Q: How can a small helical binder grip a site where greasy side chains lie among charged and polar ones? The target is a DUF2487 domain-containing protein from Bacilli.

Target sequence: MNFIVKDVEQFQAQKQFIDTAIVPLVHLDFSDQGMKQSSSASEYLMTLTNFIEQQFKGRLLLFPPFSYTMGSKSDTMPATLEKELKEAGFKAVVFITCDHSWTEYKEYLNIIWLPAIPLESMDQAVKQRILEDQLKQVIPTFTKIWI

Starting minibinder: QKFFFRKFTKKEAKAFLKFYSAFIKYLFEDEDEFVAMLRSPDFTKEDFKDFLEKLLKENGLGDIDPELFVDVFWDQFFGYQ

Co-folded model of the target and the binder:
Amino acid sequence: MNFIVKDVEQFQAQKQFIDTAIVPLVHLDFSDQGMKQSSSASEYLMTLTNFIEQQFKGRLLLFPPFSYTMGSKSDTMPATLEKELKEAGFKAVVFITCDHSWTEYKEYLNIIWLPAIPLESMDQAVKQRILEDQLKQVIPTFTKIWI
Amino acid sequence: QKFFFRKFTKKEAKAFLKFYSAFIKYLFEDEDEFVAMLRSPDFTKEDFKDFLEKLLKENGLGDIDPELFVDVFWDQFFGYQ
């Protein structure tokens, strides 16, 4: 499920089954050096989170990314999002990011940090294998959250 | 060199897939250790290369040159922070 009207209507009708929110956390760097690197990380994270949603279709709702710069970053915003999403009926909220600075909040938040991979440097067959291998690595985290 | 601005060769892509599986497994098991390494004020690019060599060797991948992975990962971990 994605955050679009059709899928939101299905979520509202089936909250007992569609119970997990996925929220990407995307760092944007507009400096000359950082823009290409952060855009590569953003592309990876969006591709991966869409792939994860497809594999767990019927349980996950993938939200639009929460994007920030170092100057606009709010360390408390993910906790606020989790609270509001749980009040809306999600049993679990999982944040996925390439920004390792979020790992210090793993005590109270379900955060998956993954290093960004330059998918733009790879052919389609290699990209597919990377996404499949990443799914295998993150499955145990989702299984643990759902127990 | 900036690998995310060019295509990988077939040899590089094969090496990257093998390395990446080992690296993600390490991070899943030892994330706090890796994050502490990132926060060390005297940690150098050569220290990161040495870490990657050790990780590759421990996973039976000692024949893989870590330099490709230094080029992919160093700036994302240390160039933005």

A: It has to cover nonpolar surface without stranding polar groups away from water. Every effect on binding here is a computed judgment of a predicted structure, with nothing measured. Mutations are always in the binder, and each candidate is compared with the parent sequence, the best design so far.

Q: What does p.Phe8Met + p.Phe28Thr + p.Phe77Ser do?

A: It is predicted to diminish binding. Met8, in a loop, keeps its backbone hydrogen bond to target Ser121 but no longer packs against it. Thr28 and Ser77 gain hydrogen bonds, but position 77 gives up target Trp113 and Pro115. Lost aromatic packing may outweigh the polar gains.

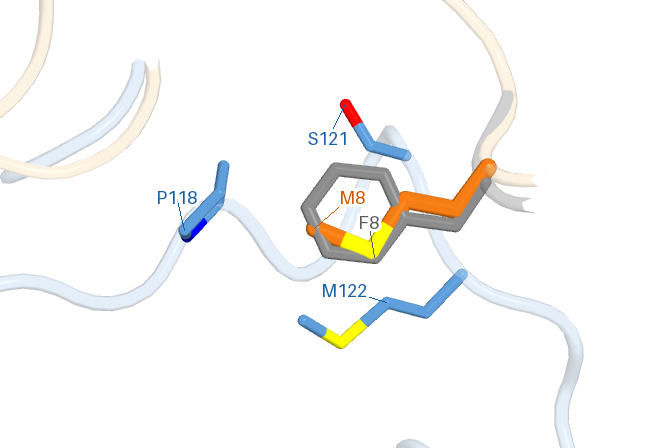
p.Phe8Met beside target Pro118, Ser121 and Met122, with the old side chain gray, the new orange and the target blue. These views use one predicted model apiece and draw its polar contacts as dashes; a bond that most other predictions lack is treated as absent in the text.

Q: And p.Phe77Arg alone?

A: Predicted affinity falls. Phe77, in helix 4, lies against target Trp113 and Pro115, whereas arginine only grazes target His100. That patch seems to prefer a nonpolar partner.

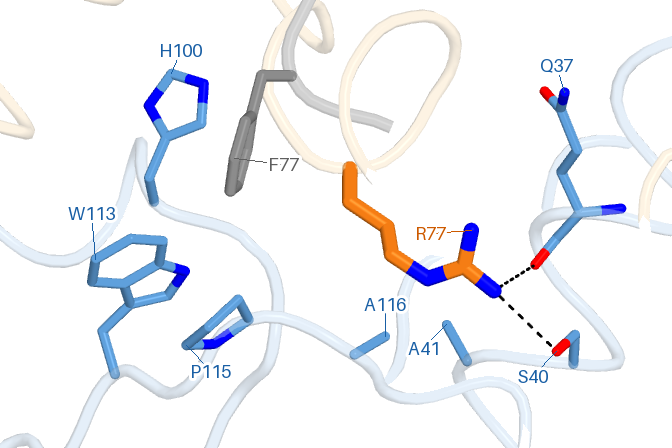
p.Phe77Arg with target His100, Trp113 and Pro115.

Q: What about p.Ser21Gln?

A: It is predicted to be harmless, with no real gain, so it is not adopted. Ser21, in helix 1, has no stable partner; glutamine reaches target Asp133. That hydrogen bond may merely replace one to water.

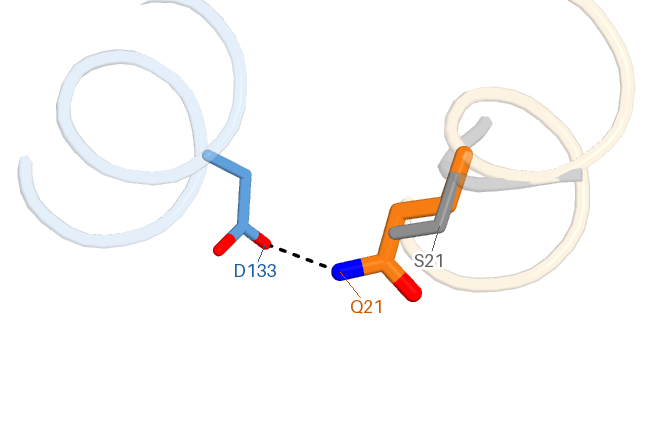
p.Ser21Gln with target Asp133.

Q: How does p.Ala13Val + p.Leu17Phe + p.Tyr20Ala fare?

A: The calculation disfavors it. Along helix 1, Val13 still touches target Val126, while Phe17 trades that residue for target Asp133. Ala20 loses tyrosine's hydrogen bonds to target Tyr44 and Gln134 and most of its packing, a plausible but unisolated cost.

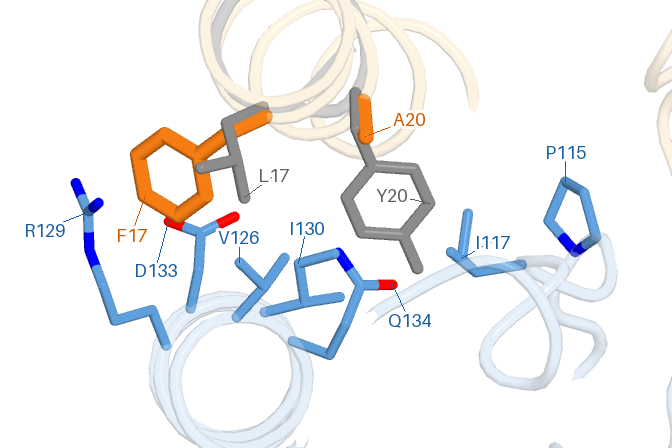
p.Leu17Phe + p.Tyr20Ala with target Ile117, Val126, Asp133 and Gln134.

Q: What happens with p.Phe73Leu?

A: The predicted effect is negative. Phe73 rests on target Pro115, but leucine makes no lasting contact, and nearby binder Gln76 loses its hydrogen bond to the target Ala116 backbone. Proline stacks well on aromatic rings, so greasiness alone is probably insufficient.

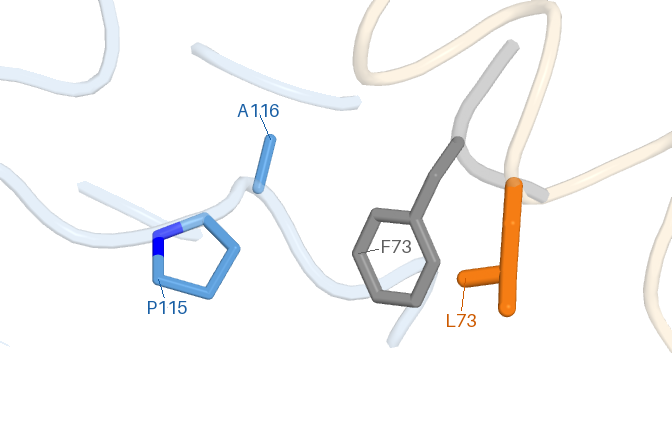
p.Phe73Leu with target Pro115 and Ala116.

Q: And p.Ala13Gln?

A: Predicted affinity rises, and this becomes the parent sequence. Alanine touches only target Val126. Glutamine adds packing on target Met122 and Asp123 and a hydrogen bond to the latter's backbone, while binder Lys7 forms a salt bridge with that aspartate. The longer amide apparently ties helix 1 to this target loop.

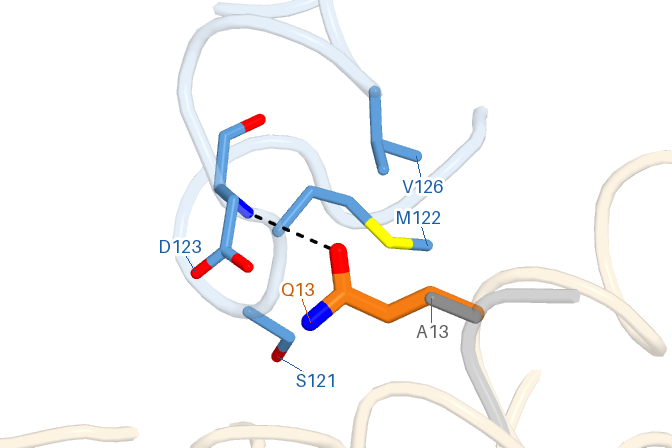
p.Ala13Gln with target Met122, Asp123 and Val126.

Q: What comes of p.Phe8Tyr + p.Gln13His + p.Val72Thr?

A: It is predicted to diminish binding sharply. Tyr8 loses target Pro118, Met122 and the backbone bond to Ser121. His13 loses the bond to target Asp123, and binder Lys7 its salt bridge. Thr72 still touches target Pro118. The damage probably centers on the grip around that loop.

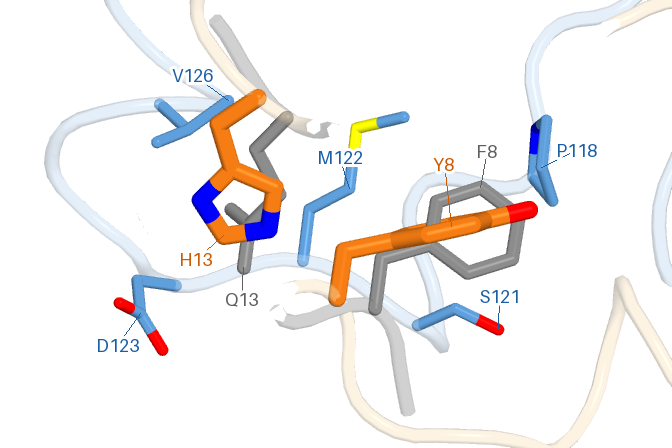
p.Gln13His + p.Phe8Tyr with target Pro118, Ser121, Met122 and Asp123.

Q: What about p.Phe5Gly + p.Gln13Asn + p.Ile24Thr?

A: The calculation favors it, and all three are carried forward. Gly5 gives up target Ser40, and Asn13 keeps the backbone bond to target Asp123 without reaching Met122. Where isoleucine only packed on target Gln137, Thr24 hydrogen-bonds to both Gln134 and Gln137 and touches Leu114. A hydroxyl suits those amides, though the credit cannot be apportioned.

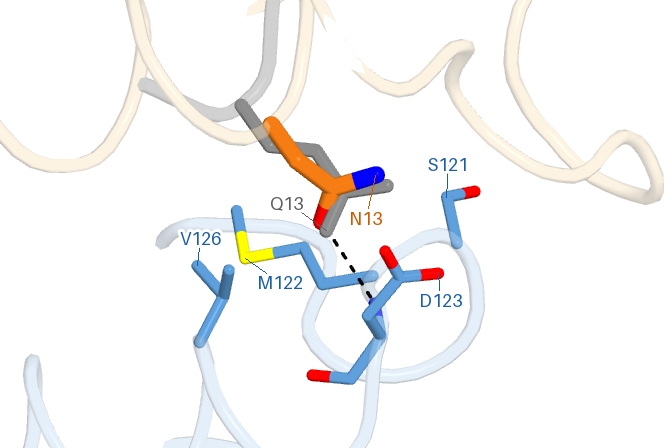
p.Gln13Asn with target Met122, Asp123 and Val126.

Q: How does p.Asn13Gln + p.Phe16Met + p.Leu38Ile compare?

A: It is predicted to be harmful. Gln13 regains target Met122, and Ile38 stays on target His100. Met16, however, loses target Ile117, and binder Phe8 slips off target Met122. The nonpolar cluster may be loosening.

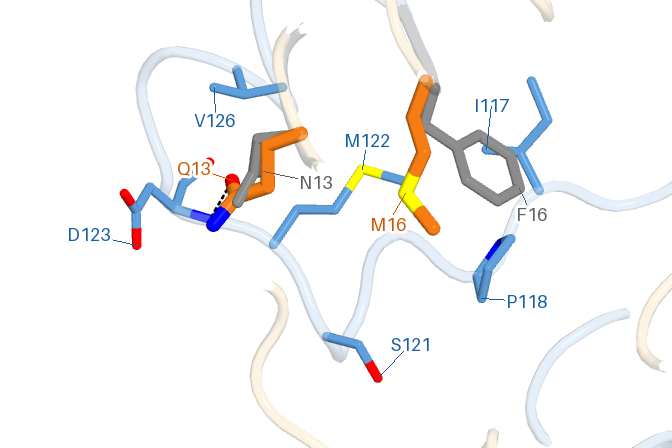
p.Asn13Gln + p.Phe16Met with target Ile117, Met122 and Asp123.

Q: And p.Leu38Arg?

A: Predicted affinity falls. Arg38, in helix 2, retains leucine's packing on target His100 and adds a hydrogen bond to it, but binder Glu31 loses contact with target Thr103 and Trp113. The long, charged side chain may unsettle that helix.

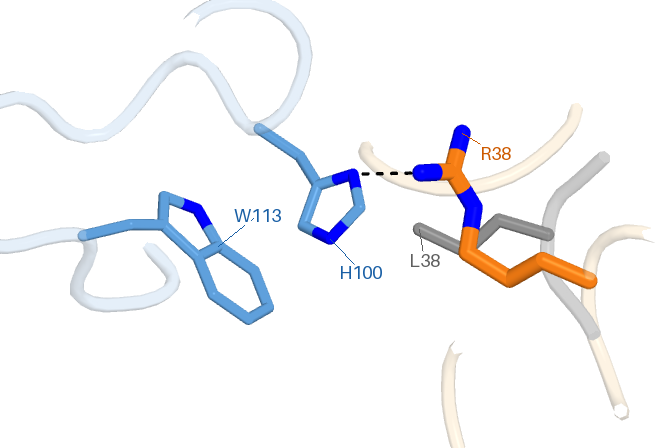
p.Leu38Arg with target His100 and Trp113.

Q: What does p.Arg6Gly + p.Tyr20Met + p.Leu38Lys do?

A: The calculation strongly disfavors it. Gly6 keeps the backbone bond to target Ser121, and Lys38 still touches target His100. Met20 retains only target Ile117 from tyrosine's broad network, and binder Thr24 loses its bond to target Gln137. Any of the three mutations could contribute.

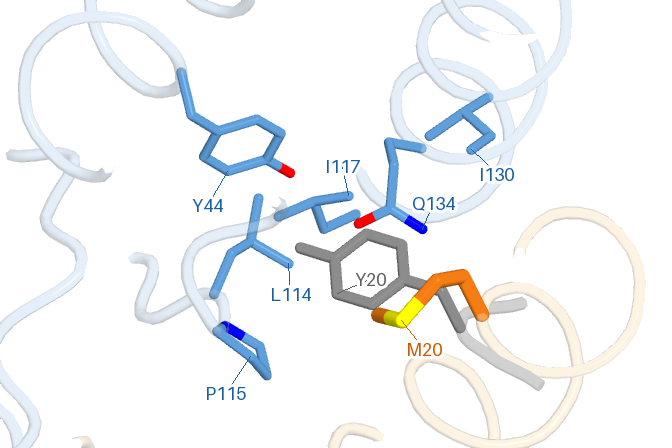
p.Tyr20Met with target Tyr44, Pro115, Ile117 and Gln134.

Q: What about p.Phe8Gln + p.Glu31Ser + p.Phe77Arg?

A: Predicted affinity falls steeply. Gln8 hardly reaches target Ser121, and binder positions 3, 6 and 8 all lose their backbone bonds to it. Ser31 abandons the salt bridge with target Lys106, and both it and Arg77 leave target Trp113. Separate anchors seem to give way together.

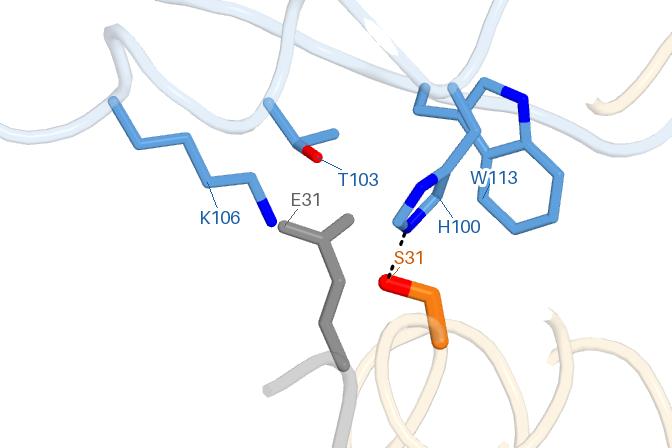
p.Glu31Ser with target Thr103, Lys106 and Trp113.

Q: And p.Glu31Asp + p.Phe73Trp + p.Gln76Leu?

A: The predicted effect is strongly negative. Asp31 keeps the charge but loses target Thr103, Lys106 and Trp113, presumably for lack of reach. Trp73 keeps target Pro115 but loses Ile117, and Leu76 cannot make glutamine's bond to the target Ala116 backbone.

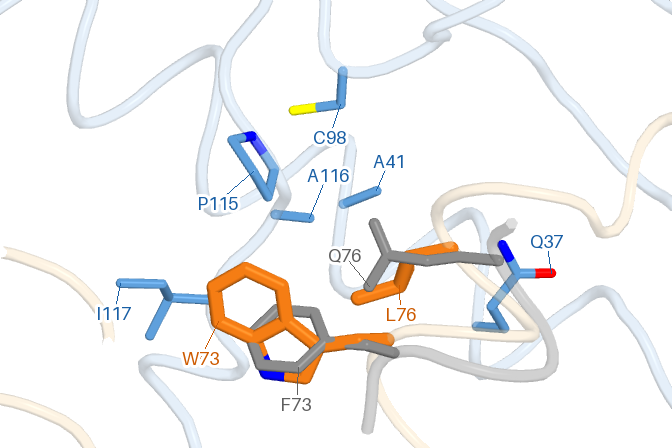
p.Gln76Leu + p.Phe73Trp with target Pro115, Ala116 and Ile117.

Q: How does p.Asn13Gln + p.Tyr20Val + p.Phe73Tyr fare?

A: It is predicted to boost binding and becomes the parent sequence. Gln13 recovers target Met122, and binder Lys7 again pairs with target Asp123. Tyr73 keeps a ring on target Pro115 and adds a bond to the Ala116 backbone. Val20 touches only target Ile117, just as methionine did, so tyrosine's network appears dispensable here. Whether valine helps or is merely tolerated is unresolved.

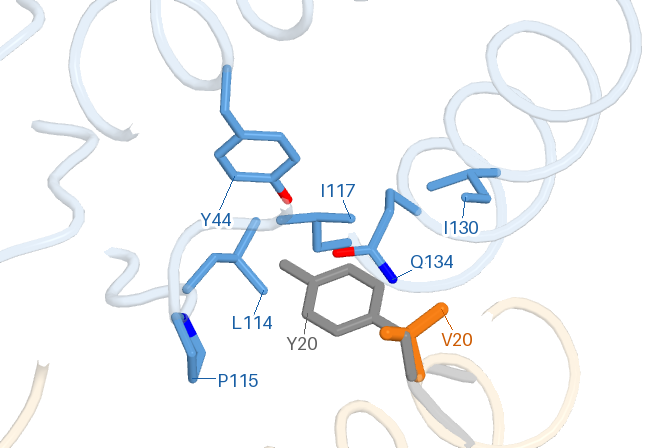
p.Tyr20Val with target Tyr44, Pro115, Ile117 and Gln134.

Q: What about p.Leu27Ile?

A: Predicted affinity is about level, and leucine stays. Both isomers pack from helix 1 onto target Trp113 and Pro115, so either shape seems acceptable.

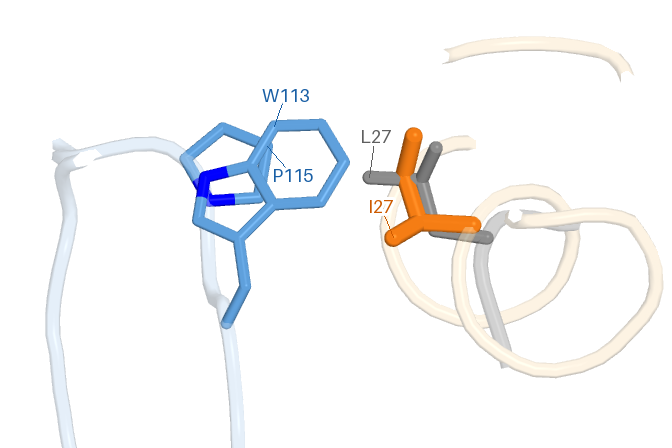
p.Leu27Ile with target Trp113 and Pro115.

Q: And p.Phe28Tyr + p.Leu38Arg + p.Gln76Asn?

A: It is predicted to be very harmful. Phe28 now sits against target Ile112, Leu114, Gln137 and Val138, whereas tyrosine only brushes Gln137 and Thr141; its hydroxyl may not suit the greasy patch. The shorter Asn76 trades target Pro115 and Ala116 for Gln37. Arg38 again bonds to target His100, but was disfavored alone.

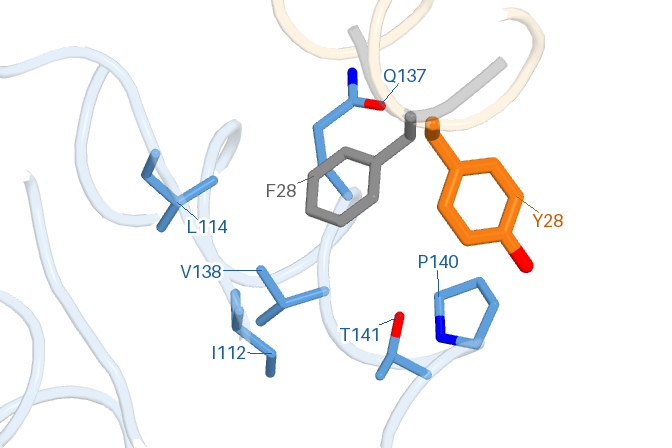
p.Phe28Tyr with target Ile112, Leu114, Gln137 and Val138.

Q: What does p.Lys14Glu do?

A: The predicted effect is neutral, so lysine remains. It has no regular partner, while glutamate forms a salt bridge with target Arg129. Competition from water may cancel the benefit.

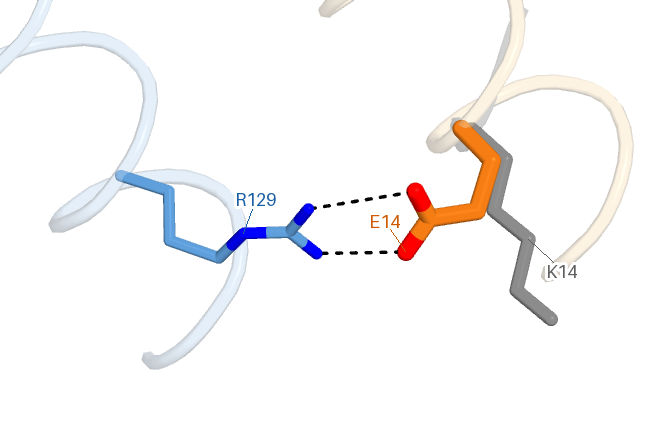
p.Lys14Glu with target Arg129.

Q: And p.Lys25Arg?

A: Predicted binding is essentially unchanged, and it is not adopted. Both residues bond to target Gln137 through their backbone, which probably makes the side chain incidental.

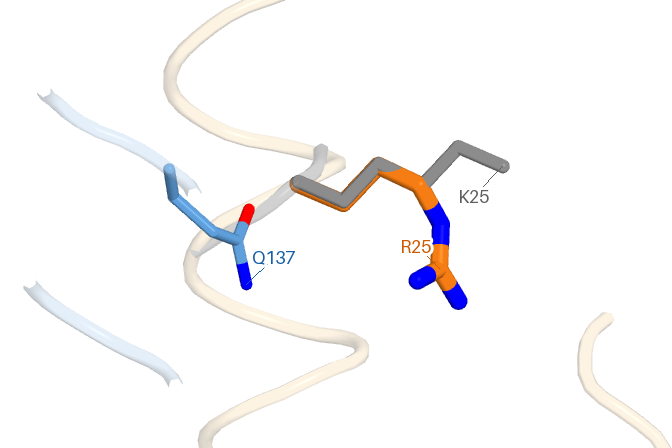
p.Lys25Arg with target Gln137.

Q: Which design comes out best?

A: The one carrying p.Phe5Gly + p.Ala13Gln + p.Tyr20Val + p.Ile24Thr + p.Phe73Tyr. The calculation favors it far above the start, and its interface is confidently modelled.

Final sequence: QKFFGRKFTKKEQKAFLKFVSAFTKYLFEDEDEFVAMLRSPDFTKEDFKDFLEKLLKENGLGDIDPELFVDVYWDQFFGYQ

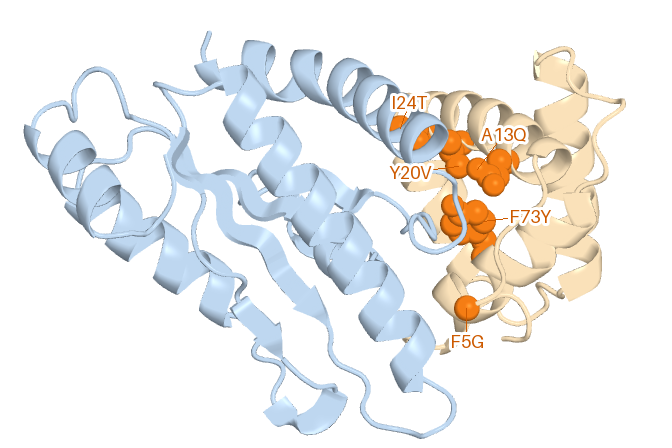
The final complex, target pale blue and binder pale orange, with side chains that differ from the start as orange spheres.

Q: What does this target want from a binder?

A: The predictions favor nonpolar cover for target Trp113 and Pro115, with aromatic rings at binder positions 73 and 77 and leucine or isoleucine at 27. They also favor an amide at 13, bonded to the target Asp123 backbone, and leucine over arginine at 38.

Evidence from combined mutations is less certain. It supports phenylalanine at 8 and 16 against target Met122, and at 28 against target Ile112 and Val138. It also supports Thr24 beside target Gln134, Glu31 reaching target Lys106, and Gln76 reaching the target Ala116 backbone, while valine suffices at 20.

The predictions argue against shortening those reaching side chains, putting a positive charge at 38 or 77, or trading ring packing for polar contacts. New polar pairings at 14 and 21 bring no predicted gain.